Researcher: The target is the immunity protein Imm1. Its site is a largely helical surface bordered by loops, and the binder is a nanobody.

Target sequence: MSYDLAVWEGDHPVDDKDARRTFRVLCDRYVNTEVEHPPTERIAAYVAALLERWCDLTEDVDETSPWSTGPLIGEASGPFVYFPMQWSRAEEASAYAATLADSMGLVCFDPQQNRLRP

Starting binder: QVQLVESGGALVQPGGSLRLSCAASGFTFRRYIDSWYRQAPGKEREWVAAILSSGSMISYEDSVKGRFTISRDDARNTVYLQMNSLKPEDTAVYYCARAELDEEEVRDYWGQGTQVTVSS

This is the structural model for those sequences.
């Protein structure tokens, strides 16, 4: 079981309902598609900042990383990244990821709780 | 007692340059992110740039890329925003903010702001 977060570049949703609607649109456009979209510079920087705190799974020889997939950049498409973390590590990792996103002018949505983060 | 203090705001002509400073004091946490925001009259505050405490992972809002540079001087505990090729639309109060990255509850710290005016 994994804990997932969605992070994207764009206007801040007005509320959680608007955020959930936007999340579904972005999934359809950037995840549920055969068209490749390279990540934007800001999304790529966000992923790099996550990996500065905990290394990518592909480099995680000591099993200290909370990420459930690797390479993590592979989860990014255009202005959108939707990525899993280990459930046992999710409290700490999701809080870090959400604060980082907010401080980088990005939107963070939590599909498990159906709400914006922080 | 934690504090962020901005300085360097001024009136400049279009095409001019300014360097803003944000001096930090009293902070003890190790992982944080420093950001610049700006608020023009009658508009919502908008994110401008950010830099991690490590000095890496620098990011900019699209309209300032190539014109603004964020940097830090760890010895002085100061974050800078070098603003070049200034335009009238850059007119705003500029704020620095610091967020601790290891806390579950988000706690943002803000400076008082410094006024930048770009006008002929």
């Amino acid at each position: 079981m994994s804990y997932d977060l969605a992070v994207w570049e764009g206007d801040h949703p007005v509320d959680d309902k608007d955020a959930r609607r936007t999340f579904r649109v972005l999934c359809d456009r950037y995840v549920n598609t055969e068209v490749e979209h390279p990540p934007t510079e800001r999304i790529a920087a966000y992923v790099a900042a996550l990996l500065e705190r905990w290394c990518d799974l592909t480099e995680d020889v000591d099993e200290t990383s909370p990420w459930s997939t690797g390479p993590l950049i592979g989860e990014a498409s255009g202005p959108f990244v939707y990525f899993p973390m280990q459930w046992s590590r999710a409290e700490e990792a999701s809080a870090y990821a959400a604060t980082l996103a907010d401080s980088m002018g990005l939107v963070c949505f939590d599909p498990q709780q159906n709400r914006l983060r922080p | 007692q934690v504090q962020l203090v901005e300085s360097g705001g001024a009136l400049v002509q279009p095409g001019g340059s300014l360097r803003l400073s944000c001096a930090a004091s009293g902070f003890t946490f190790r992982r944080y992110i420093d950001s610049w925001y700006r608020q023009a009259p009658g508009k919502e505050r908008e994110w401008v740039a950010a830099i991690l405490s490590s000095g890496s992972m620098i990011s900019y809002e699209d309209s300032v890329k190539g014109r603004f540079t964020i940097s830090r001087d760890d010895a002085r505990n100061t974050v800078y925003l070098q603003m070049n090729s200034l335009k009238p639309e850059d007119t705003a109060v500029y704020y620095c903010a610091r967020a601790e990255l290891d806390e579950e509850e988000v706690r943002d710290y803000w400076g008082q702001g410094t006024q930048v005016t770009v006008s002929s």

Modeller: The structures and binding effects discussed here are predictions, not experimental findings. Numbering is sequential along each chain, without an antibody scheme, and residues are the binder's unless marked as the target's.

Researcher: Does S35D+S59R disrupt association with the target?

Modeller: Yes, predicted association is severely disrupted. In the reference, meaning the best design so far, CDR1's S35 hydrogen-bonds to the backbone of target S103, while CDR2's S59 grazes target R42 and M104. The variant cannot be placed reliably. Either new charge could be responsible.

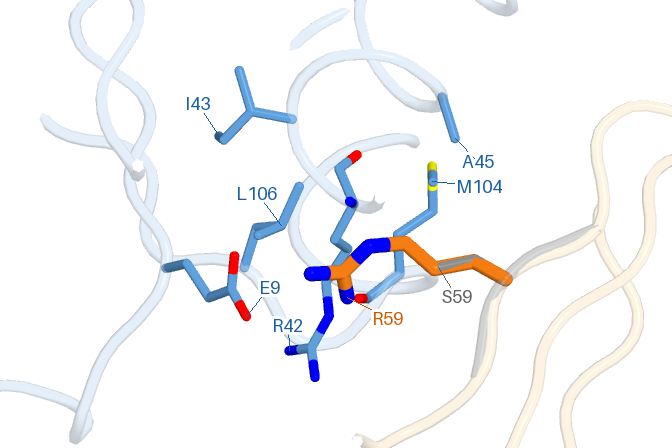
S59R, overlaid on the reference pose near target R42 and M104, with the old side chain gray, the new orange and target residues blue. Only one of the repeated predictions is pictured each time, with dashes for its possible hydrogen bonds; the description keeps to bonds found in a majority of the models.

Researcher: Does L52H in CDR2 help or hurt?

Modeller: It hurts predicted binding badly. Leucine rests against target A49, whereas the histidine design finds no dependable placement. A polar ring probably suits this nonpolar spot poorly.

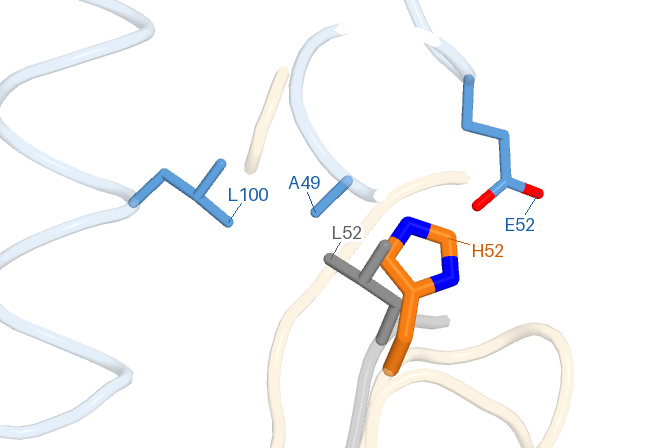
L52H beside target A49, E52 and L100.

Researcher: Is M57I, also in CDR2, tolerated without loss of affinity?

Modeller: Yes, and predicted affinity even improves greatly. Methionine packs against target A49 alone, while isoleucine covers target A45, A48 and A49, although L52 loses its contact there. The compact, branched side chain seems to fit the shallow surface these alanines form. This design becomes the reference.

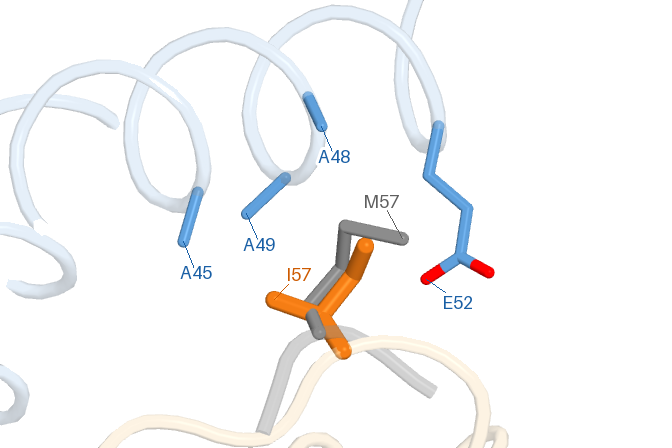
M57I with target A45, A48, A49 and E52.

Researcher: My colleague thinks A99Y in CDR3 binds more poorly than the reference. Is that true?

Modeller: Yes, the prediction is far poorer. Alanine just brushes target T99 and S103. Tyrosine presses on target S103 and V106 gains target T99, but L101 loses target L100. The added bulk may displace the loop.

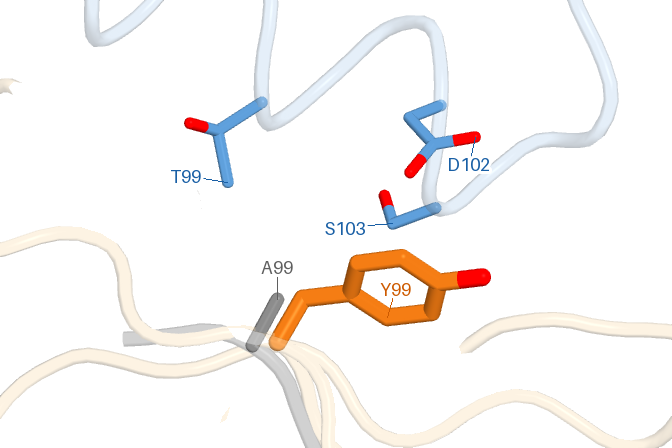
A99Y near target T99, D102 and S103.

Researcher: Categorise R31A in CDR1: affinity-enhancing, affinity-reducing or affinity-neutral.

Modeller: Affinity-reducing, as modelled. Arginine lies against target R53 despite their like charges. Alanine makes no lasting contact, and L101 loses target T99 and L100. The long side chain's packing may outweigh the repulsion.

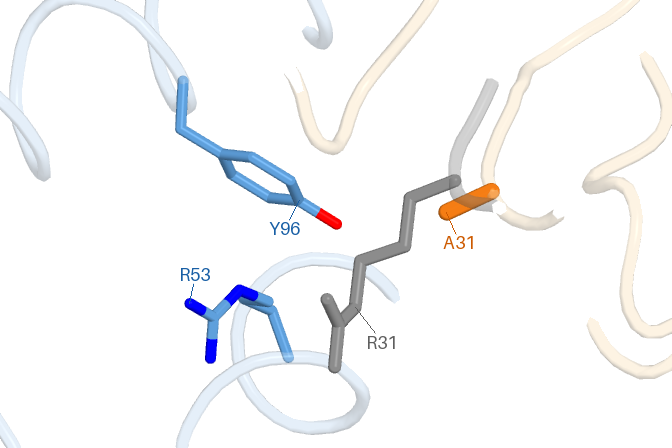
R31A with target R53 and Y96.

Researcher: If we swap in L52F, does the binder hold on any differently?

Modeller: Yes, it is predicted to lose much of its hold. Leucine now only skims target A49, E52 and L100. Phenylalanine packs against target L100, which L101 loses, and new contacts from I57, Y60 and V106 do not compensate. Together with histidine, this suggests that rings fit position 52 poorly.

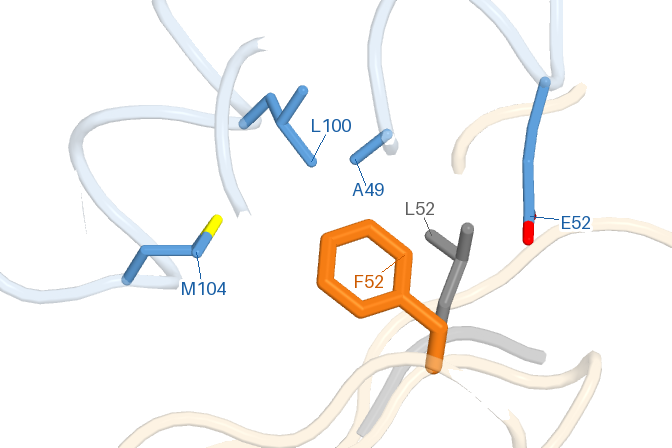
L52F among target A49, E52, L100 and M104.

Researcher: Does L101W in CDR3 disrupt association?

Modeller: Yes, severely, in the prediction. Leucine sits against target Y96, T99 and L100, but with tryptophan no convincing bound arrangement emerges. The double ring may be too large for this patch.

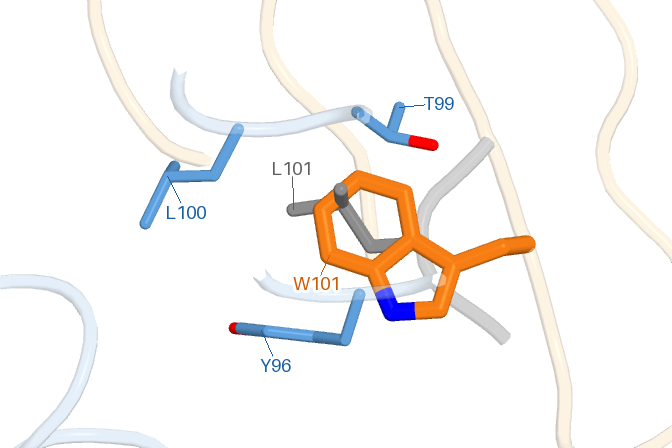
L101W, overlaid on the reference pose, with target Y96, T99 and L100.

Researcher: Does I33T+D108K help or hurt?

Modeller: It helps predicted binding. In CDR1, threonine keeps isoleucine's packing against target S103 and adds a hydrogen bond to it. In CDR3, lysine turns a like-charge encounter with target D102 into a salt bridge. L52 also regains target A49. Both changes make chemical sense, but this design cannot separate them, and both enter the reference.

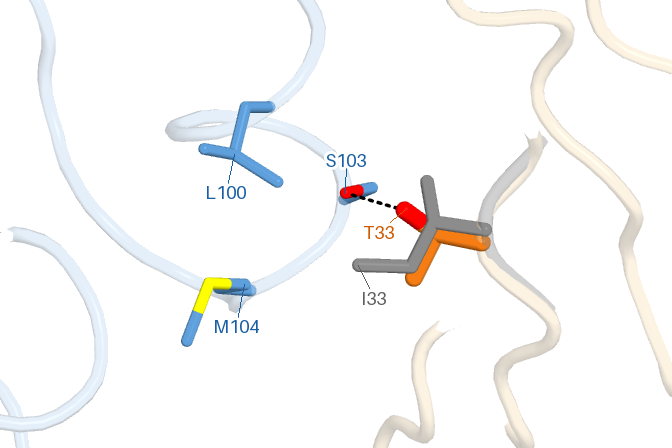
I33T beside target L100, S103 and M104.

Researcher: Is I57T+K108D tolerated without loss of affinity?

Modeller: Yes, computed affinity is about unchanged. Threonine keeps target A45 and A49 but loses target A48, and aspartate again faces the negative target D102. Meanwhile E104 leaves target E91, packs against target A95 and P118, and forms a salt bridge with target R117, perhaps offsetting those losses. The reference keeps I57 and K108.

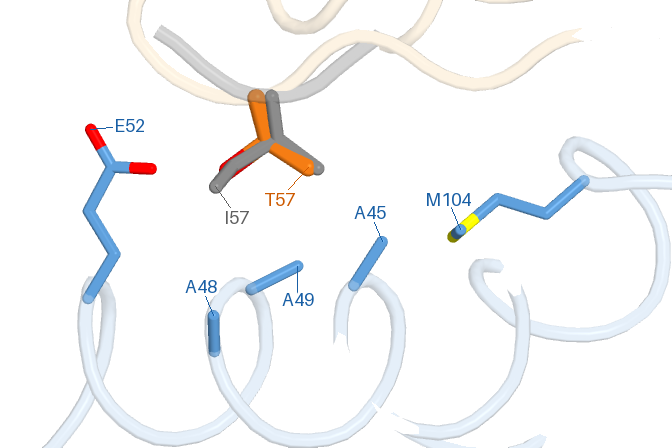
I57T with target A45, A48 and A49.

Researcher: Does L101Y+R107D bind more poorly, as my colleague suspects?

Modeller: No, predicted binding is comparable. Tyrosine retains target Y96 and T99 but not target L100, and CDR3 position 107 has no stable contact either way. Y37 gains a hydrogen bond to the backbone of target D102, while T33 loses its own to target S103. Position 101 can evidently take a single ring in this pairing, but neither change is kept.

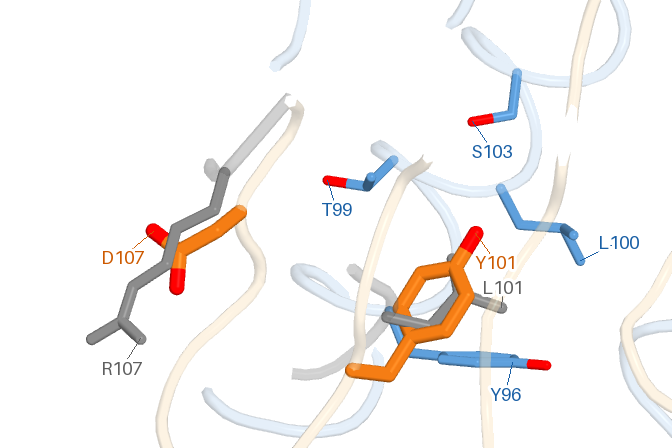
L101Y+R107D with target Y96, T99, L100 and S103.

Researcher: How would you categorise T33I on its own?

Modeller: Affinity-neutral, by prediction. Isoleucine gives up the hydrogen bond to target S103 but packs against target S103 and M104. That hints that D108K mattered more in the earlier pair, though its reversal alongside I57T is also neutral. T33 stays.

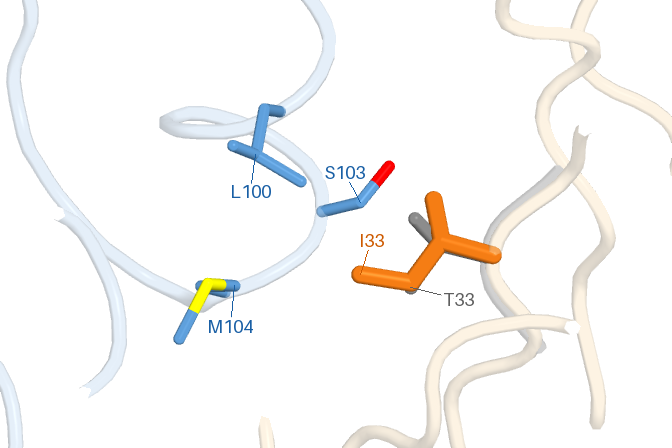
T33I near target L100, S103 and M104.

Researcher: With S54D swapped into CDR2, does the hold change?

Modeller: Yes, the modelled hold weakens. Serine hydrogen-bonds to target E52, whereas aspartate puts a negative charge beside it. Repulsion is the likely cost, even though Y37 gains a hydrogen bond to the backbone of target D102.

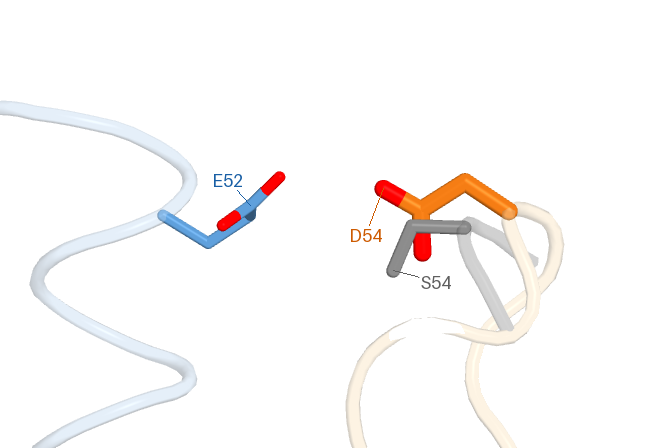
S54D beside target E52.

Researcher: Does T33E disrupt association?

Modeller: Yes, computed association suffers greatly. Threonine packs and hydrogen-bonds at target S103, while glutamate leaves the binder without a reliable placement. Since isoleucine also serves here, glutamate's charge or length is a likelier cause than a missing hydrogen bond.

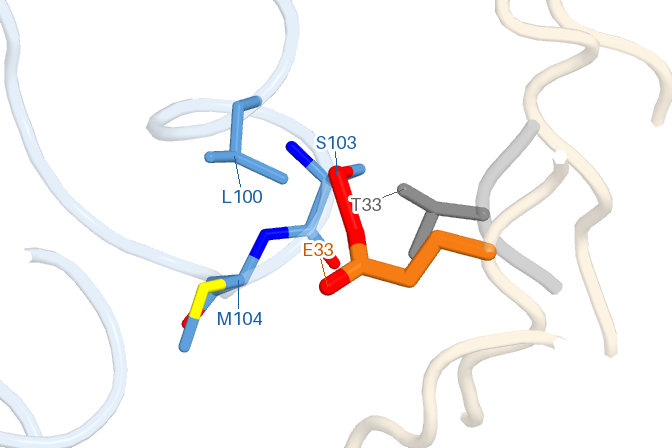
T33E with target L100, S103 and M104.

Researcher: Does V106G in CDR3 help or hurt?

Modeller: It helps, according to the prediction. Valine leans on target P118, whereas glycine hydrogen-bonds through its backbone to target T99. E105 now packs against target A95 and P118 and forms a salt bridge with target R117, and E104 escapes the like charge of target E91. Glycine's flexibility probably lets the loop resettle. This becomes the reference.

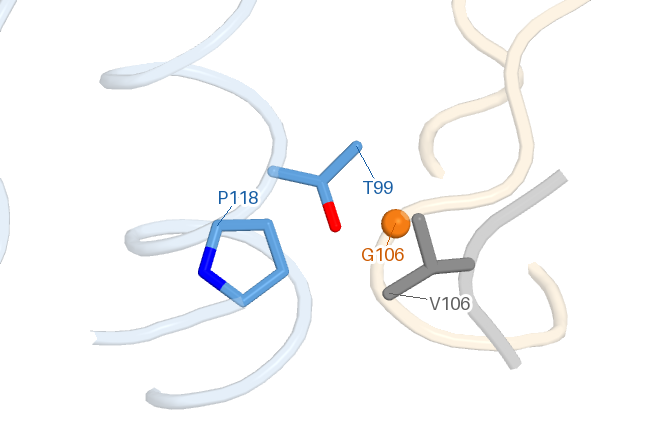
V106G near target T99 and P118.

Researcher: Is L101V tolerated without loss of affinity?

Modeller: No, predicted affinity drops. Leucine spans target Y96, T99 and L100, but valine reaches only the first, presumably because it is a carbon shorter. A new contact between I57 and target E52 does not make up the difference.

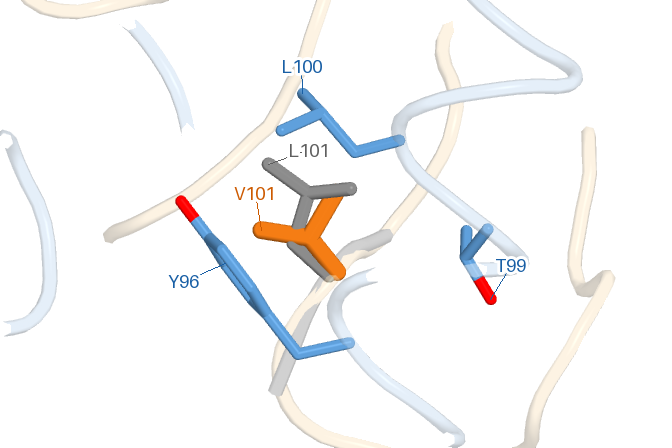
L101V with target Y96, T99 and L100.

Researcher: My colleague expects S54F to bind more poorly than the reference. Do you agree?

Modeller: No, modelled binding is comparable. Phenylalanine trades serine's hydrogen bond for packing against target A49 and E52. L52 gains target M104, while S56 loses its bond to target E52 and I57 loses target A45. The exchanges seem to cancel, which supports charge as aspartate's problem here. S54 stays.

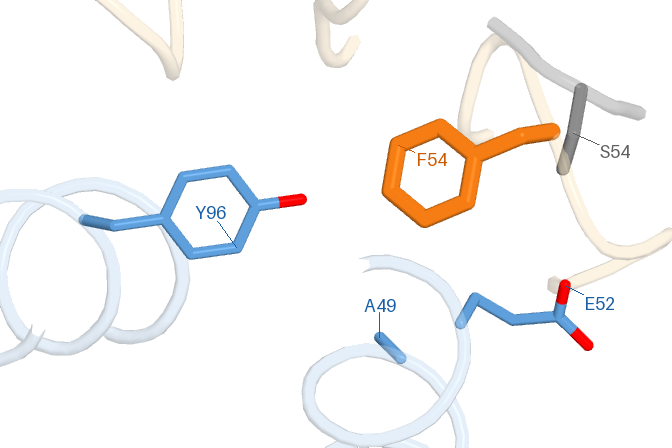
S54F beside target A49, E52 and Y96.

Researcher: Categorise S56R in CDR2: enhancing, reducing or neutral.

Modeller: Neutral for predicted affinity, so serine stays. Its hydrogen bond to target E52 becomes a salt bridge with arginine. The contacts alone do not explain why this brings no gain.

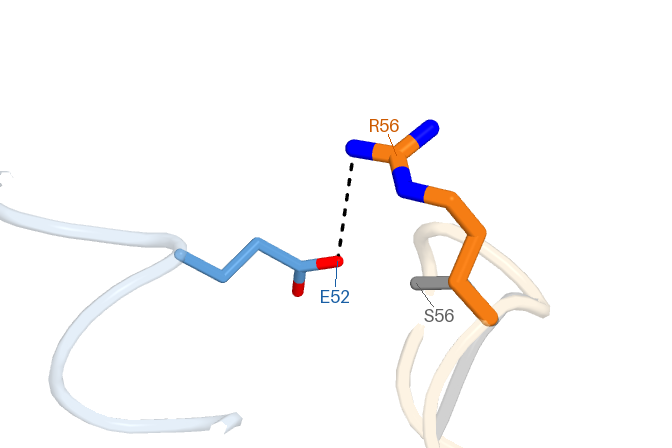
S56R beside target E52.

Researcher: Which design ranks best overall?

Modeller: The one carrying I33T+M57I+V106G+D108K, which is predicted to bind far better than the start, with a confidently modelled interface.

Its sequence: QVQLVESGGALVQPGGSLRLSCAASGFTFRRYTDSWYRQAPGKEREWVAAILSSGSIISYEDSVKGRFTISRDDARNTVYLQMNSLKPEDTAVYYCARAELDEEEGRKYWGQGTQVTVSS

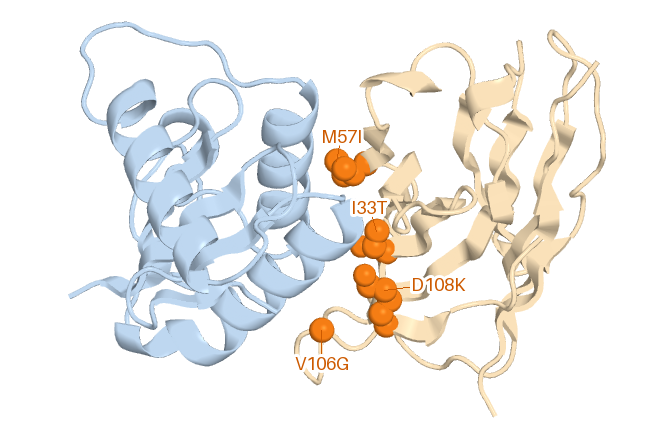
The whole complex, with the target pale blue, the binder pale orange and side chains that differ from the start as orange spheres.

Researcher: What does this target want from a binder?

Modeller: The predictions favor well-sized aliphatic side chains against the helices: I57 on target A45, A48 and A49, L52 on target A49 and L100, and L101 across target Y96, T99 and L100. They also favor glycine at 106, apparently letting E105 reach target R117, a small residue at 99, and arginine over alanine at 31. Position 33 takes threonine or isoleucine. K108 complements target D102, though its separate benefit is uncertain. S35 and framework W47 hydrogen-bond to the backbone of target S103, and W47 covers target R42, M104 and G105, but neither is varied alone.

The predictions argue against rings at 52, tyrosine at 99, tryptophan or valine at 101, acidic residues at 33 or 54, and the S35D+S59R pair. Near target E52, the serines at 54 and 56 suffice, and larger partners bring no predicted advantage.